Student: The target is a putative quinol monooxygenase from Alphaproteobacteria: MVSLMAIIRCKPGSVETVLGALLAVGDYVKAHEAGTLDYVVIRSTDDPSILITQERFADAAAMTAHNDGDGSKAFFSATIGLLGEVTVHVGDVVNAVSAKR

The starting nanobody is: QVQLVESGGGLVQAGDSLRLSCAASGRPLDRYVIAWFRQAPGKEREFVAAILWSSGDTYYADSVRGRFTISKDNAKNTVNLRMNSLKSEDTAIYYCAAFEPIFLGGTSRKVGLYYWGQGTQVTVSS

In silico complex, binder last:
């Protein structure tokens, strides 16, 4: 399993538009991407201009299909010119634990 | 580093066509989006059109869709913007930009850094 984390700094005044575009990616993932196992969108509590995604894929091919897919292309189209610095980290999942409630 | 030089700006009349060119150098372009932005006096810089170098996929702002065409020339490492049916609202400084899009690559990286040209003035008179 492969994980991707993106830390997205939005330009002033663009955070809600970028957030909406990230949520639209989530809708696309739910409808079309069986290999995208988790897709989490996060607002930073300390800096309202920062949005974060935490994404988990079955394998590297599933991540490539997500990154090259129509959901991600729509995100690019909706946010071109609205983003500042973006940091992307990709890694193998070493351990994952969830407490059942 | 990517270096960008725009050319082809000028004064034209409404309804005319104009072709802008952006020459790129310094790095292979295969991981880059090359884009045109514009800035009218007193306004923020806005997106116009973009092309993903590797695939040739194109993207347009709604205000220019159907009137402007972006294309690339692999041999010359240039991107062209053909602007048809120009309007006074198209008057601006046009900037070429290069950046790596967030959706490319499966490796850890930092993206969102734009390289900018110096700009070329387009003035559309009525």
């Amino acid at each position: 399993m492969v994980s991707l984390m993106a830390i997205i700094r939005c330009k002033p005044g663009s955070v809600e538009t970028v957030l909406g575009a990230l949520l639209a990616v989530g809708d696309y993932v739910k409808a079309h991407e069986a290999g995208t196992l988790d897709y989490v969108v996060i607002r930073s509590t300390d800096d309202p201009s920062i949005l974060i995604t935490q994404e988990r894929f079955a394998d590297a091919a599933a991540m490539t299909a997500h990154n090259d897919g129509d959901g991600s292309k729509a995100f690019f189209s909706a946010t071109i010119g609205l983003l500042g610095e973006v940091t992307v980290h990709v890694g193998d999942v070493v351990n994952a634990v969830s407490a059942k409630r | 580093q990517v270096q960008l030089v725009e050319s082809g700006g000028g004064l034209v009349q409404a309804g005319d066509s104009l072709r802008l060119s952006c020459a790129a150098s310094g790095r292979p372009l295969d991981r880059y989006v090359i884009a045109w932005f514009r800035q009218a006096p007193g306004k923020e810089r806005e997106f116009v059109a973009a092309i993903l170098w590797s695939s040739g996929d194109t993207y347009y702002a709604d205000s220019v869709r159907g009137r402007f065409t972006i294309s690339k020339d692999n041999a010359k490492n240039t991107v062209n913007l053909r602007m048809n049916s120009l309007k006074s609202e198209d008057t601006a400084i046009y900037y070429c930009a290069a950046f790596e899009p967030i959706f490319l690559g499966g490796t850890s990286r930092k993206v969102g850094l734009y390289y900018w040209g110096q700009g070329t003035q387009v003035t559309v008179s009525s």

Where do they meet?

Tutor: Numbering runs sequentially along each chain, with no antibody scheme. The binder's V33, Y59, F99, P101 and F103 surround the target's helical F76, while framework residues F47 and F37 lie against target loop residues I80 and G81. CDR3 also follows a target strand, where the binder's R109 and V111 make backbone hydrogen bonds with V88 and V86. All structures and effects on binding here are a model's presumably reasonable guesses, not measurements.

Student: What does D57W do in the binder's CDR2?

Tutor: It is predicted to weaken binding. D57 only grazes the target's K73, and the variant cannot be placed reliably. Losing a negative charge near that lysine, or adding bulk, may be responsible.

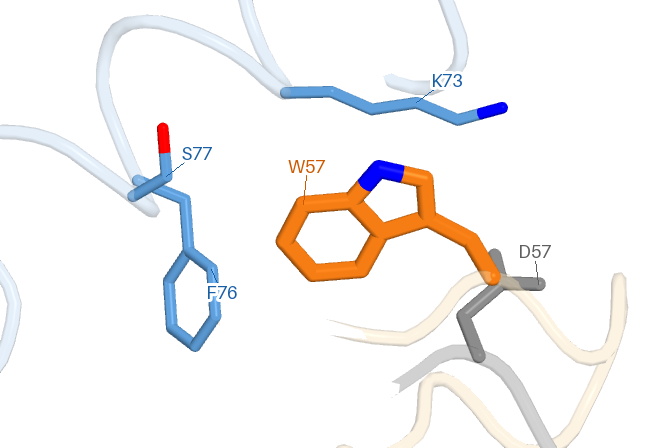
D57W near target K73, F76 and S77, with the old side chain gray, the new one orange and target residues blue. The close-ups each come from a single predicted structure, whose polar contacts are dashed; the text counts only contacts that most of the models share.

Student: And F99K, in CDR3?

Tutor: Predicted affinity decreases. F99 rests against the target's F76 and I80, whereas lysine leaves the binding mode uncertain. A charge probably suits this hydrophobic patch poorly.

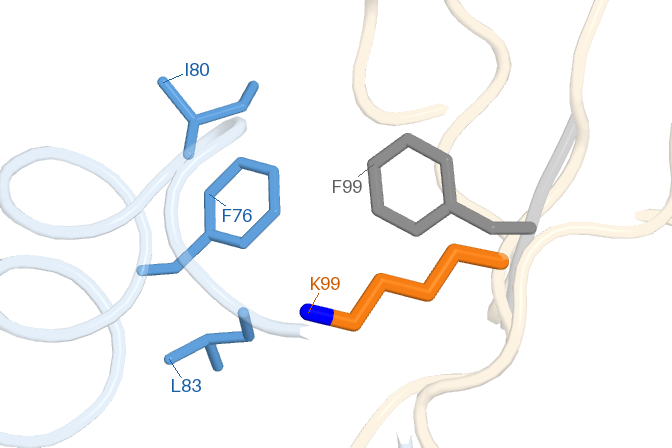
F99K beside target F76, I80 and L83.

Student: What about I102V, in the same loop?

Tutor: The score is about level, so the starting design stays. Isoleucine reaches the target's I8, F75 and V86, and the shorter valine keeps only V86. The extra reach seems dispensable.

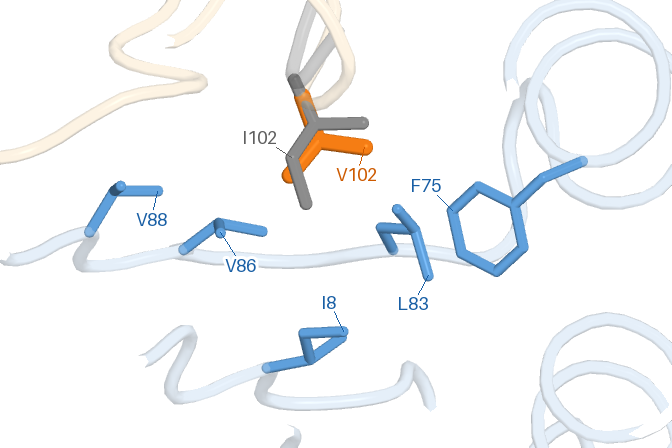
I102V among target I8, F75, L83, V86 and V88.

Student: How does S108D fare?

Tutor: It is computed to be favorable and becomes the running best. This CDR3 serine lies against the target's H89 and hydrogen-bonds to the backbone of V90. Aspartate keeps both contacts and adds a hydrogen bond to H89, a natural partner for a carboxylate, which plausibly explains the gain.

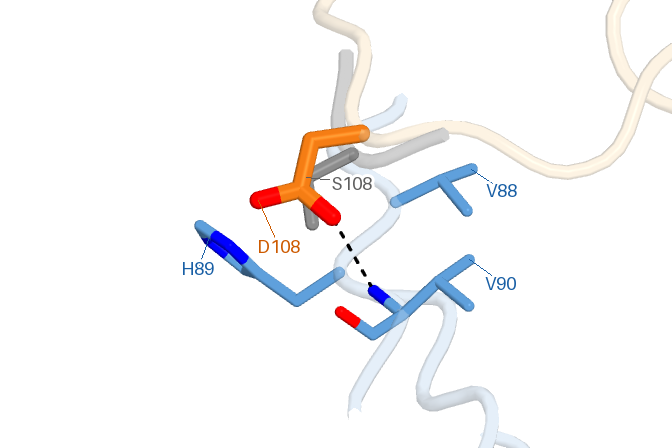
S108D next to target V88, H89 and V90.

Student: What if L104S+V111L is added to that?

Tutor: The pair is expected to hurt and is dropped. Neither residue at binder position 104 touches the target consistently, and L111 keeps valine's backbone bond and packing with the target's V86. The contacts don't explain the loss, and neither change can be singled out.

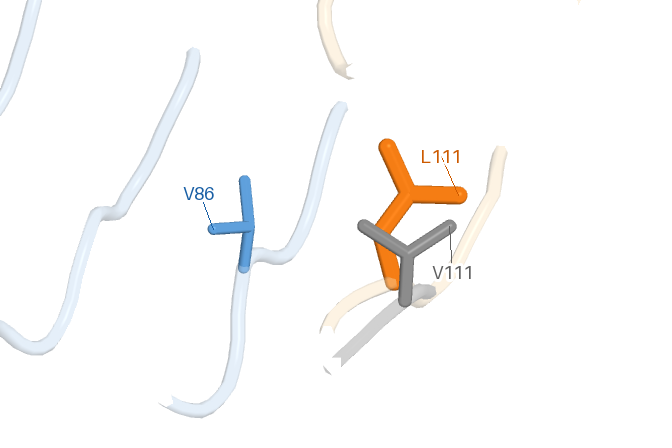
V111L against target V86.

Student: And G106D+G112N, both in CDR3?

Tutor: This variant is superior by the score, so both changes join the running best. Binder position 106 brushes the target's M63, N67 and V90 before and after. G112 hardly meets the target's G84 and E85, but asparagine hydrogen-bonds to the backbone of L83 and G84 and touches V86. The binder's L113 also settles against E85. An amide suits exposed backbone, making N112 the likelier contributor, though this variant cannot separate the changes.

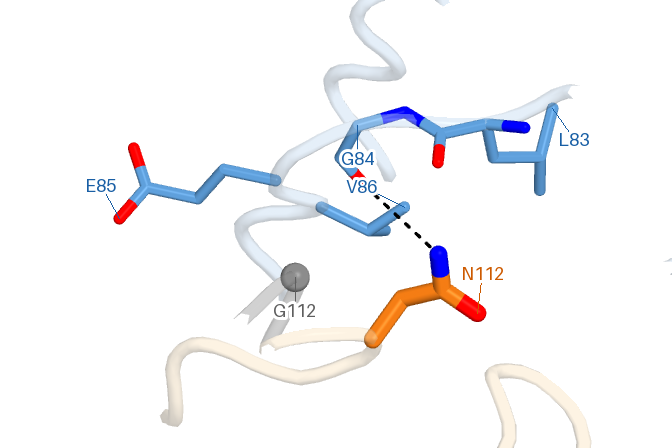
G112N beside target L83, G84, E85 and V86.

Student: What happens with D57L+I102Y?

Tutor: Predicted affinity decreases sharply, and no dependable pose emerges. In the running best, D57 forms a salt bridge with the target's K73, which leucine cannot make. Tyrosine may also crowd the space isoleucine fills by the target's I8, F75 and V86. Either or both could matter.

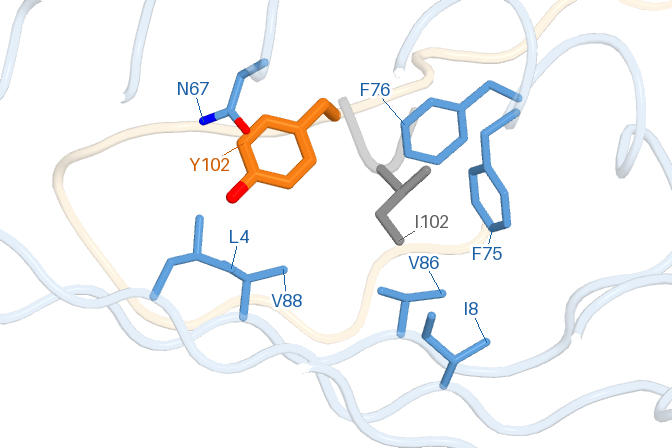
I102Y among target L4, I8, N67, F75, F76, V86 and V88.

Student: How about I102P?

Tutor: It is computed to be roughly neutral and is not kept. Proline gives up the target's I8 and F75, retains V86 and picks up F76. The backbone of binder G105 gains a hydrogen bond to the target's N67, while binder K110 loses its salt bridge with E85. These shifts may cancel.

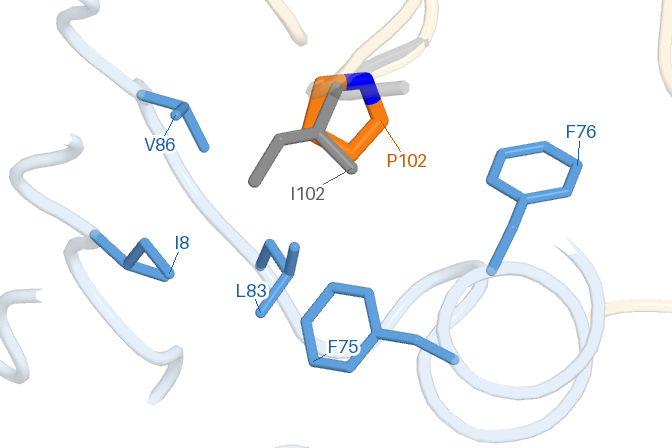
I102P among target I8, F75, F76, L83 and V86.

Student: What does F99L do?

Tutor: It is predicted to weaken binding greatly. Phenylalanine's packing on the target's F76 and I80 gives way to an uncertain pose. Leucine is hydrophobic too, so the size and flat face of the ring probably matter.

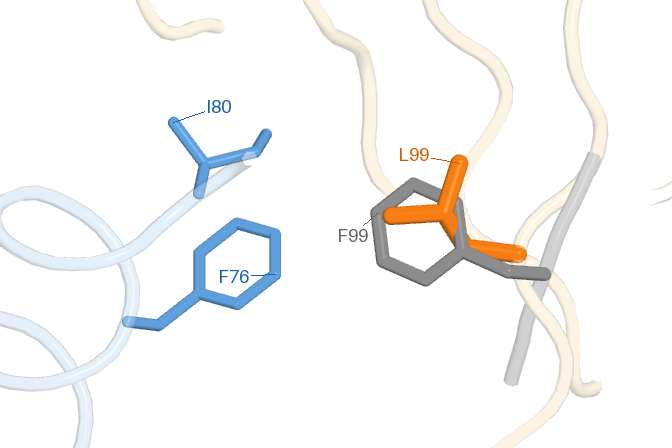
F99L overlaid on the earlier design's pose, with target F76 and I80.

Student: And I102F+D106I?

Tutor: That variant is inferior by the score. F102 keeps the target's F75 and V86 but loses I8. I106 skims M63 and V90 as aspartate does, but misses N67. Valine and proline at 102 also lose I8 without a penalty, so ring bulk or the lost charge at 106 is a likelier cause.

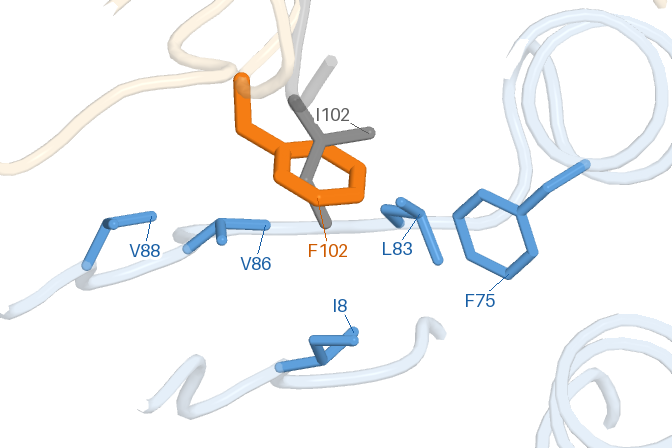
I102F among target I8, F75, L83, V86 and V88.

Student: What about F99H?

Tutor: It is computed to be strongly unfavorable, with no trustworthy placement. Histidine has a ring, but a smaller, more polar one, presumably a poor substitute for phenylalanine against the target's F76 and I80.

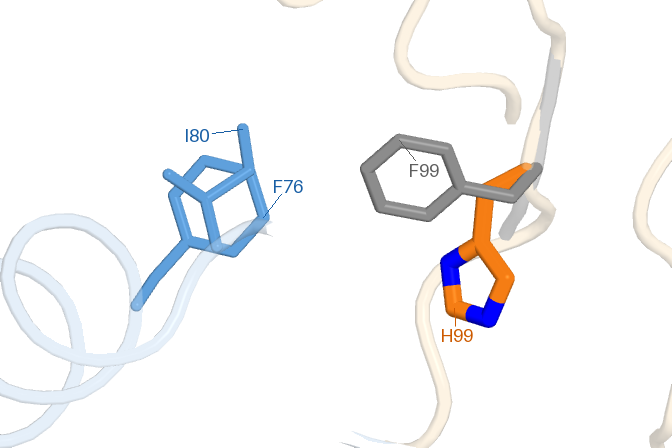
F99H overlaid on the earlier design's pose, with target F76 and I80.

Student: How does D108N+V111I compare?

Tutor: Predicted affinity decreases. N108 still bonds to the backbone of the target's V90 but loses aspartate's hydrogen bond and packing with H89. I111 keeps valine's contacts with V86 and also reaches V88. Losing H89 fits the S108D result, though isoleucine may share the blame.

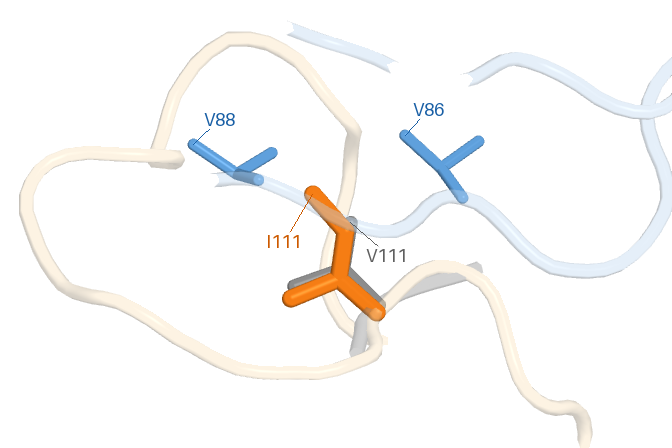
V111I beside target V86 and V88.

Student: What about V33I+F103L, in CDR1 and CDR3?

Tutor: Together they are expected to hurt badly. Both original residues press on the target's F76, and the variant has no reliable pose. Enlarging one while removing the other's ring may spoil the fit around F76, but their effects cannot be separated.

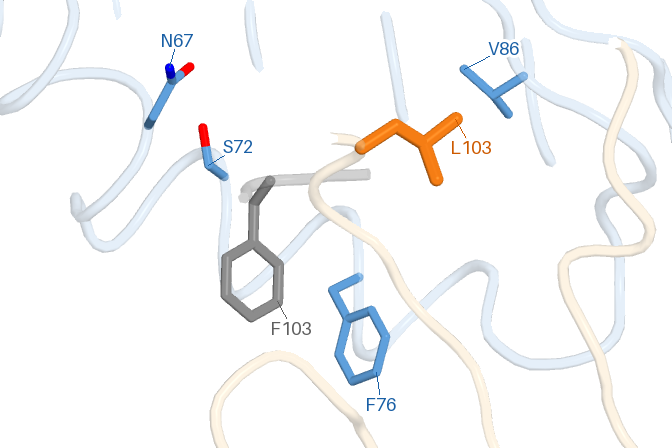
F103L overlaid on the earlier design's pose, with target N67, S72, F76 and V86.

Student: And T107G?

Tutor: This change is expected to help and enters the running best. Threonine and glycine alike only graze the target's V88 and V90, and the binder's I102 loses contact with I8 and F75. The contacts don't account for the gain. Perhaps glycine lets CDR3 bend more easily beside D108.

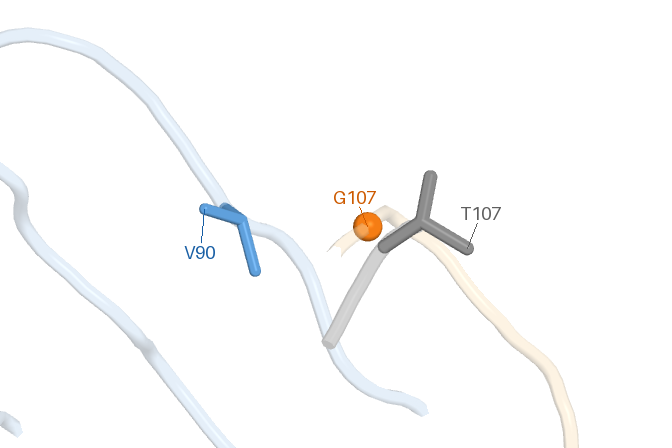
T107G near target V90.

Student: What does N112G do, restoring the original residue?

Tutor: It is predicted to weaken binding, so N112 stays. The hydrogen bonds to the backbone of the target's L83 and G84 vanish, and binder L113 leaves E85. Binder D106 gains packing and a hydrogen bond with the target's T64, apparently too little to compensate. This isolates a contribution from N112, while that of D106 remains unsettled.

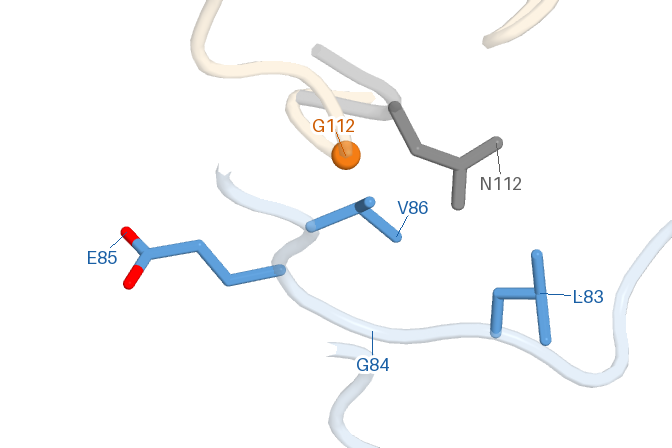
N112G beside target L83, G84, E85 and V86.

Student: And Y114S, at the end of CDR3?

Tutor: It is far inferior by the score. Tyrosine only brushes the target's G81, and serine makes no lasting contact. Binder L113 loses the target's E85, while I102 regains F75. Such modest shifts hardly explain so large a drop; the tyrosine may support the loop's shape.

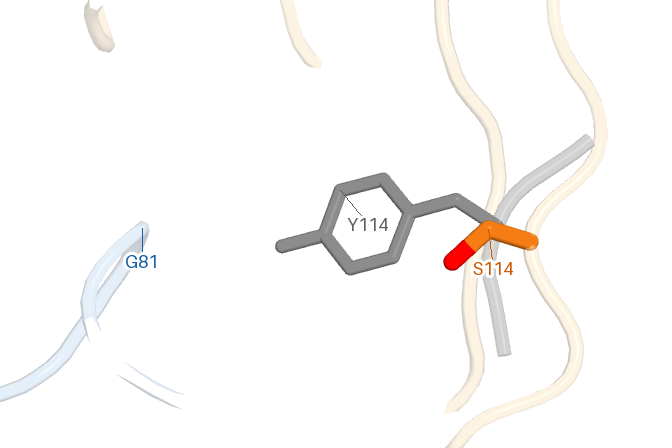
Y114S near target G81.

Student: Which design comes out best overall?

Tutor: The one carrying G106D+T107G+S108D+G112N, which is far superior to the start by the score, with moderate confidence in its predicted interface. Its sequence is: QVQLVESGGGLVQAGDSLRLSCAASGRPLDRYVIAWFRQAPGKEREFVAAILWSSGDTYYADSVRGRFTISKDNAKNTVNLRMNSLKSEDTAIYYCAAFEPIFLGDGDRKVNLYYWGQGTQVTVSS

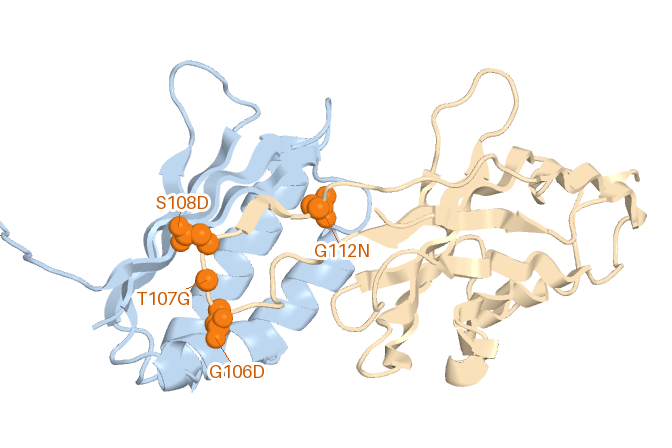
The final complex, with the target pale blue, the binder pale orange and side chains that differ from the start as orange spheres.

Student: So what does this target want from a binder?

Tutor: The predictions favor a hydrophobic cradle for the target's F76 and I80, built from the binder's V33, F47, Y59, F99, P101 and F103. Position 99 prefers phenylalanine over lysine, leucine or histidine.

Along the target's strand, they favor backbone pairing through binder R109 and V111, aspartate at 108 for the target's H89, and asparagine at 112 for the backbone of L83 and G84. Glycine at 107 and tyrosine at 114 are preferred despite little direct contact. Position 102 accepts isoleucine, valine or proline against the target's V86.

They argue against replacing the binder's D57, near the target's K73, with a large hydrophobic residue. Aromatics at 102, larger side chains at 111 and changes at 33 and 103 also look risky, though that evidence comes only from paired changes.